The target is a Roadblock/LAMTOR2 domain-containing protein from unclassified Candidatus Altiarchaeales.

Target sequence: MRKSIDKRYIKGGKMLEKILADLNSVEGVTGSLITGKDGLVIAQRAPAGVDVDLASAMTATIFGTGDKAVKELKQGELVQEMIEGTAGKILVVAGKSVILMVMTDTKVNLGMIRREMMRCIKEIEESL

Starting minibinder sequence: QKRSAAILFLISFANVVVDNFREAEGSDEDAEEAKERAVRSFEKMIKIAEKFRKEGGDVDPRAISLLEKIRQAVQAGDPDRVEELLEELLSL

Backbone model:
Amino acid sequence: MRKSIDKRYIKGGKMLEKILADLNSVEGVTGSLITGKDGLVIAQRAPAGVDVDLASAMTATIFGTGDKAVKELKQGELVQEMIEGTAGKILVVAGKSVILMVMTDTKVNLGMIRREMMRCIKEIEESL
Amino acid sequence: QKRSAAILFLISFANVVVDNFREAEGSDEDAEEAKERAVRSFEKMIKIAEKFRKEGGDVDPRAISLLEKIRQAVQAGDPDRVEELLEELLSL
């Protein structure tokens, strides 16, 4: 089936695929995606069965709400978010124009994955 | 009346898309490209809402109608209409 291709995916597509593949190789990571702040998917390596369009829309909504919260409550700029479920975690880091989301199991090393995501968001921004 | 989680998510996503679109209009970003992305985001939102309804989700059909009207108002470049329709969506 033909997909609508975001222009941002075309610009950095091969580099973005490599970044997500490397990120998914980190112990505890079960999936990842890059989305615009508009909820349109740019790149993804989500687990089988995950609705990528829904996941990207949810990621943009989580970021947008968190971003507004930190600004309204005078906490500066949003750096990252972590949502902990009973089966795993959802981590979100934002750059200037894009959002990186990672899904993990319950046992991921948070310090490590946070550092990897902060490194990745810089690389993503440089390739767009 | 109690709102479903599906409706609350769709309302939240709609607000995020409109906010992002308004920020793009205030920047040096191409206004037509920003409008096109916002239109596509609302198209995705409508498909998500339809999927929720097909799967037995509690999505008021009026919400889907309002989302389509917002998409059309964005396409037409009518920010006052967008705001009016968002207020209607919030009041469901």

The structures and binding effects described here may be plausible, but all are computed predictions rather than measurements.

In the first design, K44→E + I48→T, predicted recognition of the target is far poorer than in the starting binder, which remains the reference, meaning the best design so far. On the binder's second helix, K44 forms a salt bridge with target D53 and hydrogen bonds to S56 and the G39 backbone, while I48 rests against target L54. The variant cannot be placed reliably on the target. Glutamate probably repels D53, and threonine offers L54 less nonpolar surface, but the two effects cannot be separated.

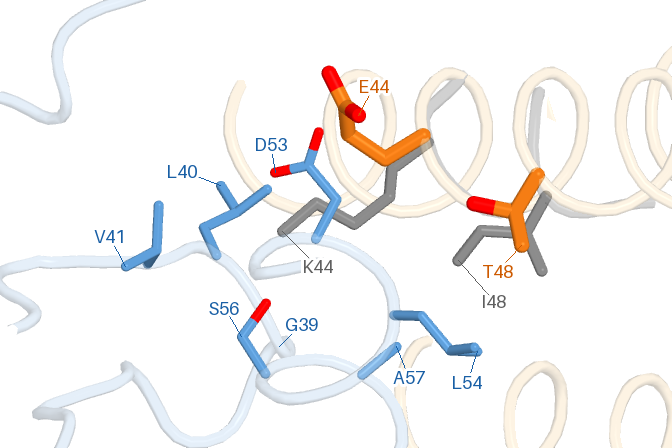
K44→E + I48→T laid onto the reference pose near target G39, D53, L54 and S56, with old side chains in gray, new ones in orange and target residues in blue. The close-ups each come from a single predicted structure, whose polar contacts are dashed; only those that persist from model to model count as bonds in the text.

Per the model, binding after S41→L + K44→W falls far below the reference. Binder S41 normally hydrogen bonds to the backbone of target D38, and K44 reaches the neighboring G39 as well as D53. No dependable pose emerges for the variant. Both replacements are bulkier, so a reasonable guess is that they crowd the target while giving up those polar contacts.

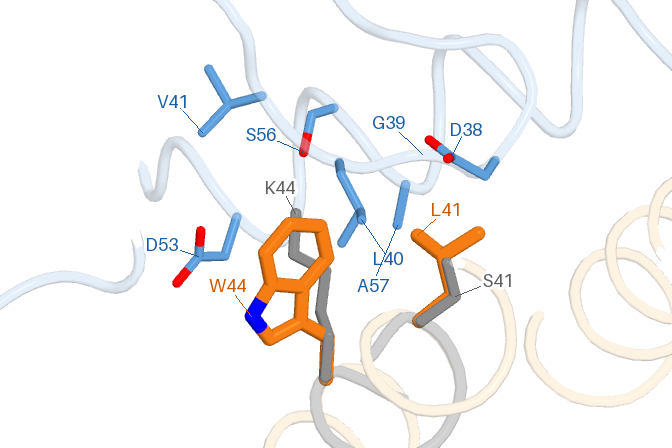
S41→L + K44→W laid onto the reference pose, with target D38, G39, L40 and D53.

Of the reference and the N20→H + S41→M design, the better predicted binder is the reference, by a wide margin. N20, on the binder's first helix, lies against target K37, in the same loop that S41 contacts. Again the model finds no convincing arrangement. Another long side chain at 41 hints that space beside this loop is tight, though the histidine could also be responsible.

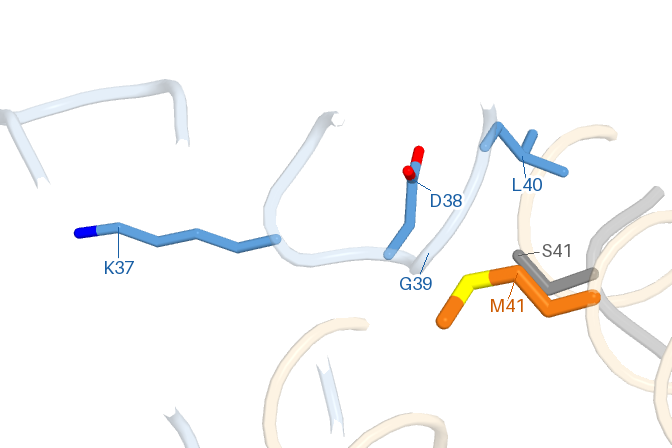
S41→M beside target K37, D38, G39 and L40.

With F13→Y + K44→I, predicted recognition improves over the reference. On the first helix, F13 sits against target G39 and A57. Tyrosine keeps those contacts, leans on D38 and hydrogen bonds to its backbone, a natural role for a ring tipped with a hydroxyl. Binder I44 still touches target D53 but gives up lysine's salt bridge and hydrogen bonds, and binder N20 loses contact with target K37.

The lysine's polar contacts are evidently dispensable in this setting. Tyrosine's new bond is an appealing explanation for the gain, but neither substitution is tested alone. Both carry forward into the new reference.

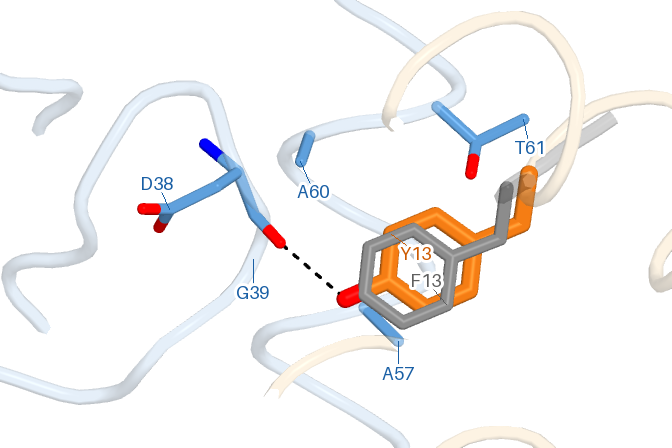
F13→Y among target D38, G39, A57, A60 and T61.

After F9→L + S41→K, modelled binding drops sharply, and no trustworthy pose remains. In the reference, F9 on the first helix spreads across L54, A57, M58 and T61 of a target helix, a patch that the smaller leucine may cover poorly. Lysine, meanwhile, puts yet another long side chain where serine fits against the backbone of target D38.

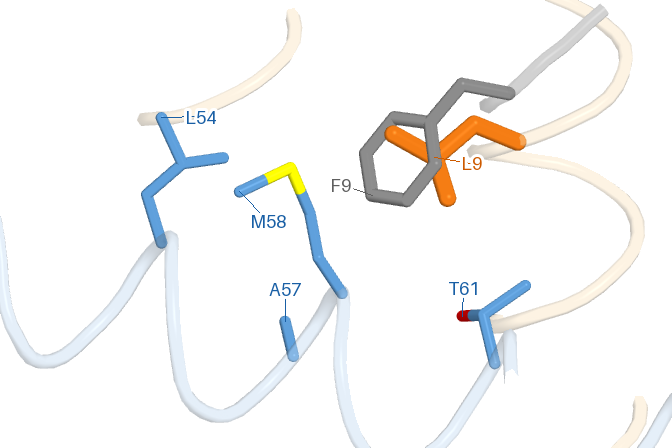
F9→L facing target L54, A57, M58 and T61.

Between the reference and E33→Y + S41→A, the model favors the variant. E33, on the second helix, has no lasting target contact, whereas tyrosine reaches I5 and R8 near the target's N terminus. An aromatic ring suits both an aliphatic side chain and the flat end of an arginine. Binder A41 trades serine's hydrogen bond to target D38 for nonpolar contact with L40, consistent with a site that prefers something small. Elsewhere, binder V16 now meets target A60. The substitutions share the credit, and both join Y13 and I44 in the reference.

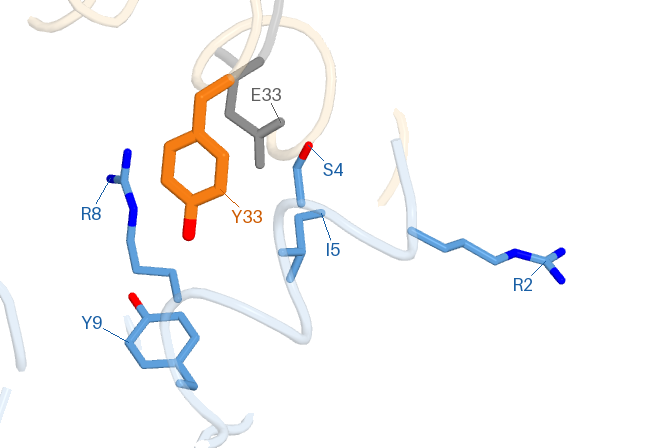
E33→Y near target S4, I5, R8 and Y9.

In the Q1→S + I48→L design, predicted recognition is about equal to that of the reference. Binder position 1 makes no persistent contact with either side chain, and leucine at 48 covers target L54 as isoleucine does. Binder N20 gains a hydrogen bond to the backbone of target K37, and binder K47 a salt bridge to target D53, yet these bring no clear benefit. The reference stays.

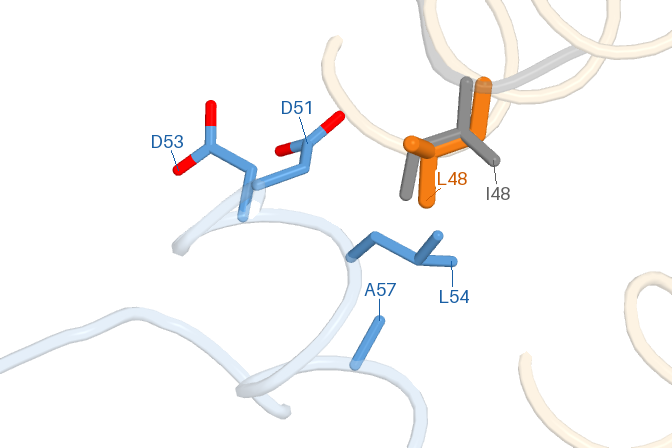
I48→L beside target D51, D53, L54 and A57.

Computed binding after Y13→L + R37→Y moves steeply downward. Binder R37, on the second helix, lies along target I5 and L40 and pairs its charge with D38. Tyrosine cannot supply that charge, and the leucine side chain at 13 cannot hydrogen bond to the D38 backbone. Weakening both holds on this loop could explain the result, although the variant's pose is too uncertain to confirm it.

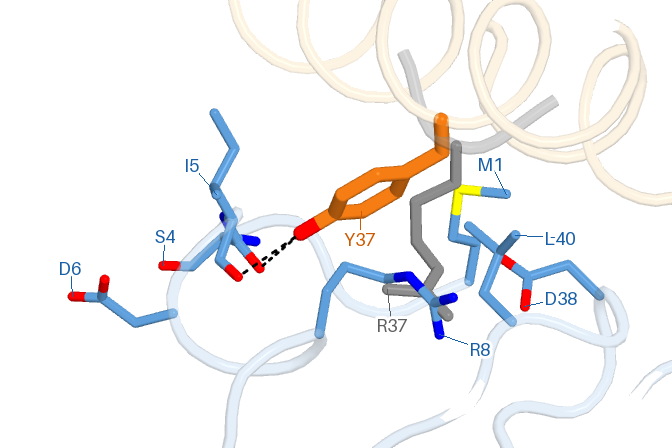
R37→Y with target I5, R8, D38 and L40.

Of the reference and E23→D + I48→L, neither is predicted to bind clearly better, so the substitutions are left behind. Binder position 23 has no stable partner before or after, and L48 again sits on target L54. That contact seems to accept either of these similarly sized hydrophobic residues.

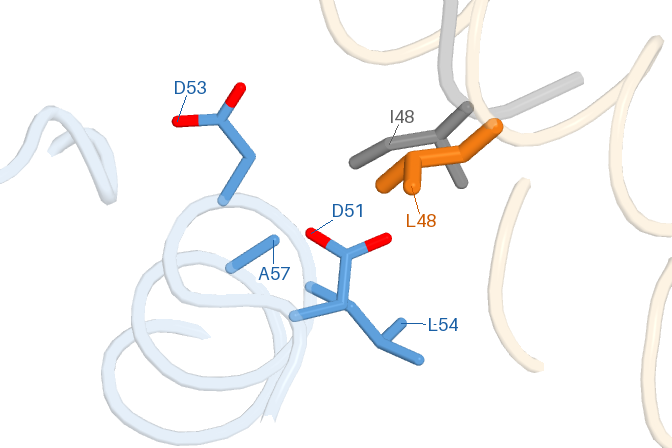
I48→L and the surrounding target residues D51, D53, L54 and A57.

With V16→W + I44→H, predicted recognition is much poorer than in the reference. Where binder V16 touches only target A60, tryptophan extends to F63 and G64 and hydrogen bonds to the K37 backbone. Histidine at 44 keeps the contact with target D53, bonds to its backbone and reaches L40, while binder K51 settles against target D51. These added contacts do not explain the loss, a reminder that a busier interface can still be a less favorable one.

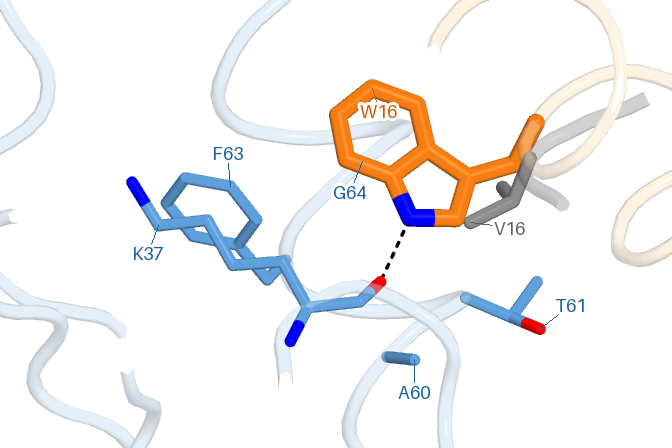
V16→W near target K37, A60, F63 and G64.

Per the model, Y13→Q + Y33→F sends binding far below the reference. Glutamine stays against target A57 and hydrogen bonds to T61, but lets go of D38 and G39. Phenylalanine at 33 keeps target I5 and loses R8, and binder V16 parts from target A60. The binder thus loosens its hold in separate regions, any of which might contribute.

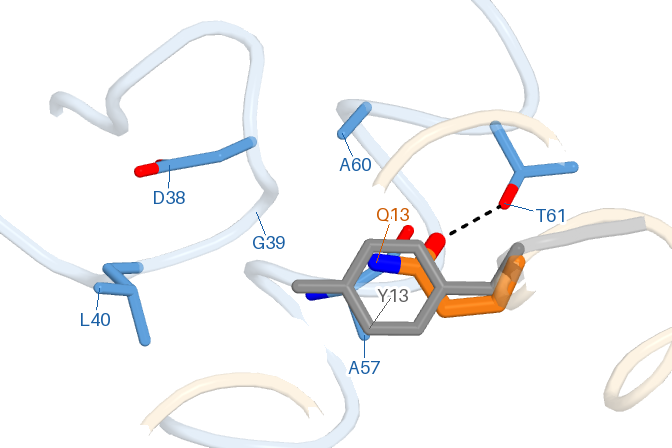
Y13→Q with target D38, G39, A57 and T61.

Set against D30→Y + F52→E, the reference is the better predicted binder. D30, in a binder loop, forms a salt bridge with target R8, and F52 on the second helix covers target L54. Neither replacement keeps a steady contact. The chemistry seems mismatched at both sites, with an arginine losing its acidic partner and a leucine being offered a charge.

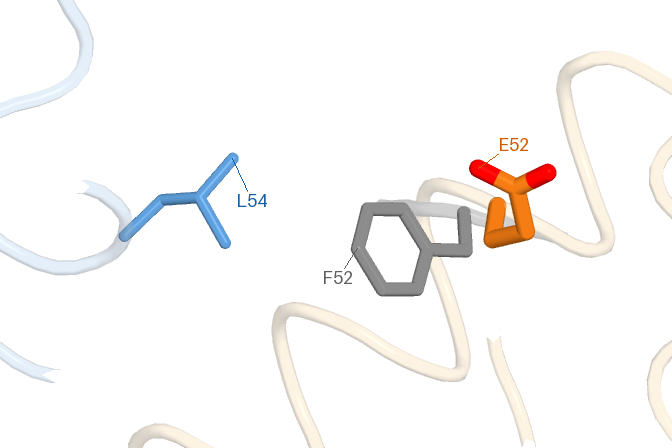
F52→E beside target L54.

In the R37→E + K51→E design, recognition is expected to be far weaker than in the reference. Binder R37 and K51 form salt bridges with target D38 and D51, respectively. Each glutamate now puts a negative charge near one of those aspartates, although E37 still touches target L40. Turning attraction into repulsion is the likely cause, with each site's share unknown.

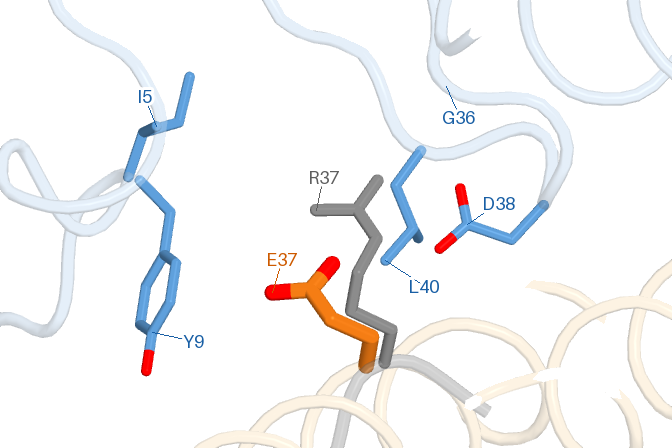
R37→E near target I5, D38 and L40.

Modelled binding after Y13→H + E32→P moves neither clearly up nor down, and the reference is kept. Histidine leaves target D38 and G39 but stays on A57, hydrogen bonding to its backbone and to T61. Binder position 32 has no regular target contact either way. Binder V16 loses target A60, and binder R37 comes close to the like charge of target R8, with no evident net cost. Tyrosine's bond to D38 therefore looks replaceable when another polar ring finds partners of its own.

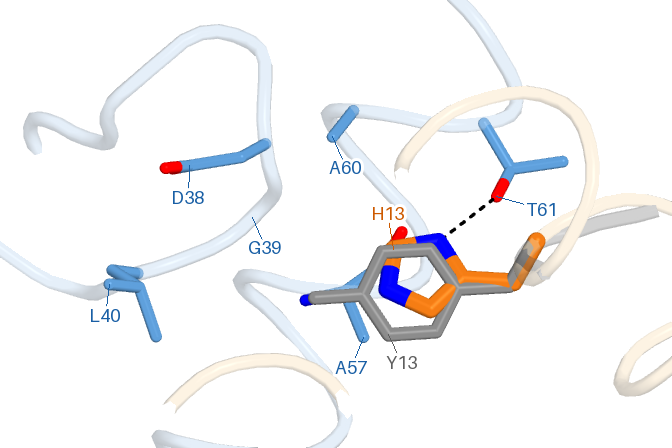
Y13→H among target D38, G39, A57 and T61.

Between the reference and Y13→I + E36→Y, the model strongly prefers the reference. Isoleucine touches only target T61, abandoning D38, G39 and A57, and binder V16 slips off target A60. Binder position 36, previously without a steady partner, merely grazes target D6. New contacts from binder Y33 to target Y9 and binder K47 to target D53 do not compensate. A short, branched side chain at 13 may be unable to fill the space a ring occupies.

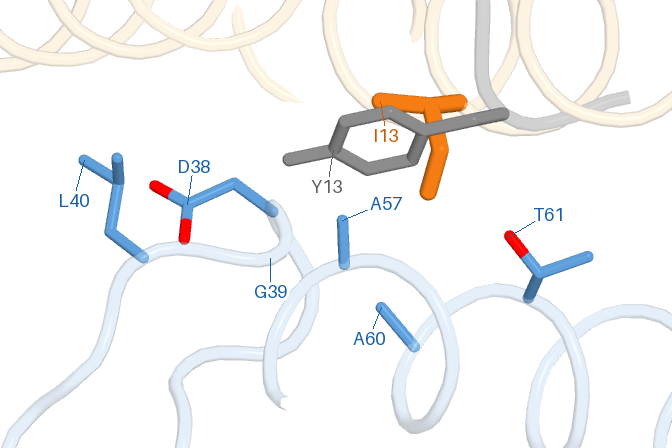
Y13→I with target D38, G39, A57 and T61.

With Y13→R + F52→Y, predicted recognition is far poorer than in the reference. Arginine preserves the hydrogen bond to the backbone of target D38, but lies against A60 instead of D38, G39 and A57. Tyrosine at 52 only brushes target L54 and M58, where phenylalanine sits on L54. Binder F9, V16 and K51 also lose their links to target L54, A60 and D51, respectively. Keeping the D38 bond is apparently not enough when the surrounding fit deteriorates.

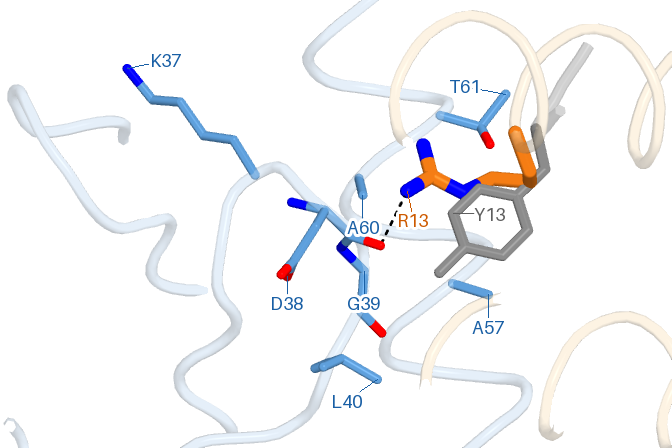
Y13→R near target D38, G39, A57 and A60.

Computed binding after Y13→N + R40→Y moves downward from the reference. Asparagine hydrogen bonds to target T61 but has none of tyrosine's contacts with D38, G39 or A57. On the second helix, Y40 keeps arginine's contact with target L40 and adds I5, while binder N20 picks up target D38. Losing the ring at 13 plausibly outweighs these gains, though the effect of Y40 alone is unknown.

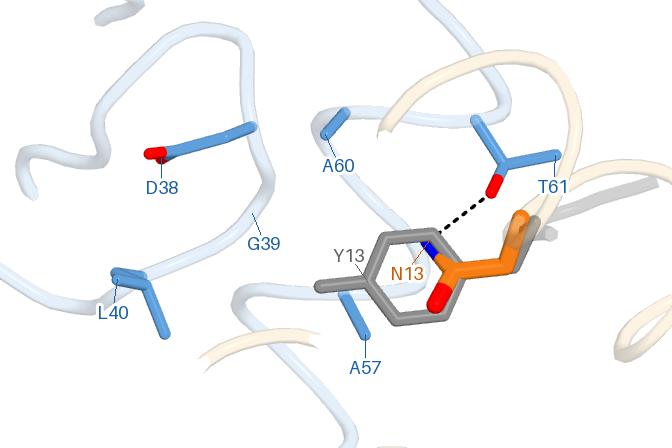
Y13→N beside target D38, G39, A57 and T61.

Of the reference and F9→E + Y33→E, the reference is by far the stronger predicted binder. E9 only skims target T61, leaving the L54, A57 and M58 surface that phenylalanine covers. E33 gives up target I5 and R8 for a glancing contact with K7. Binder Y13 and F52 also stop resting on target D38 and L54, and binder R37 nears the positive target R8. Charged carboxylates are probably poor substitutes for rings on these largely nonpolar patches.

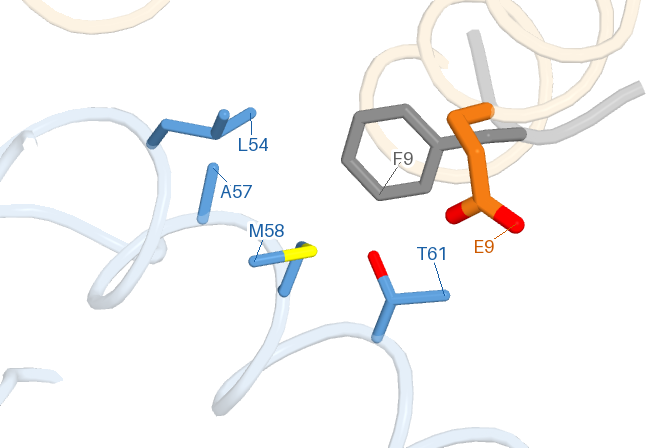
F9→E facing target L54, A57, M58 and T61.

The best design overall carries F13→Y + E33→Y + S41→A + K44→I. It has a confidently modelled interface and is predicted to bind far better than the starting minibinder.

Final sequence: QKRSAAILFLISYANVVVDNFREAEGSDEDAEYAKERAVRAFEIMIKIAEKFRKEGGDVDPRAISLLEKIRQAVQAGDPDRVEELLEELLSL

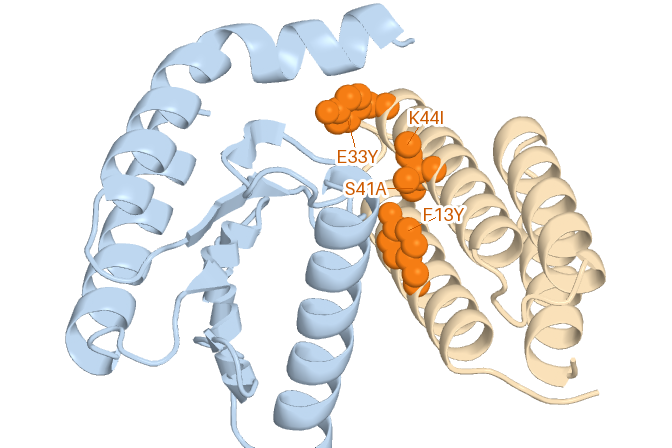
The whole final complex, with the target in pale blue, the binder in pale orange and the side chains that differ from the start as orange spheres.

Against this target, the predictions favor aromatic anchors on the binder's first helix. F9 covers the target's L54, A57, M58 and T61 patch, with the modest V16 nearby on target A60. Position 13 does best with a polar ring: tyrosine links target A57 to the D38 loop, and a design with histidine fares about as well.

On the second helix, they favor Y33 against target I5 and R8, and a small residue such as alanine at 41, which joins binder R40 on target L40. Isoleucine serves at 44 beside target D53, while isoleucine or leucine at 48 and phenylalanine at 52 give target L54 hydrophobic company. Complementary charges complete the interface, with binder R37, K51 and D30 opposite target D38, D51 and R8.

Because the substitutions come in pairs, the warnings for individual positions are inferences. The predictions disfavor long side chains at 41, non-aromatic residues at 9 or 13, bulky rings at 16 or 44, and acidic residues facing the target's aspartates or its nonpolar patches.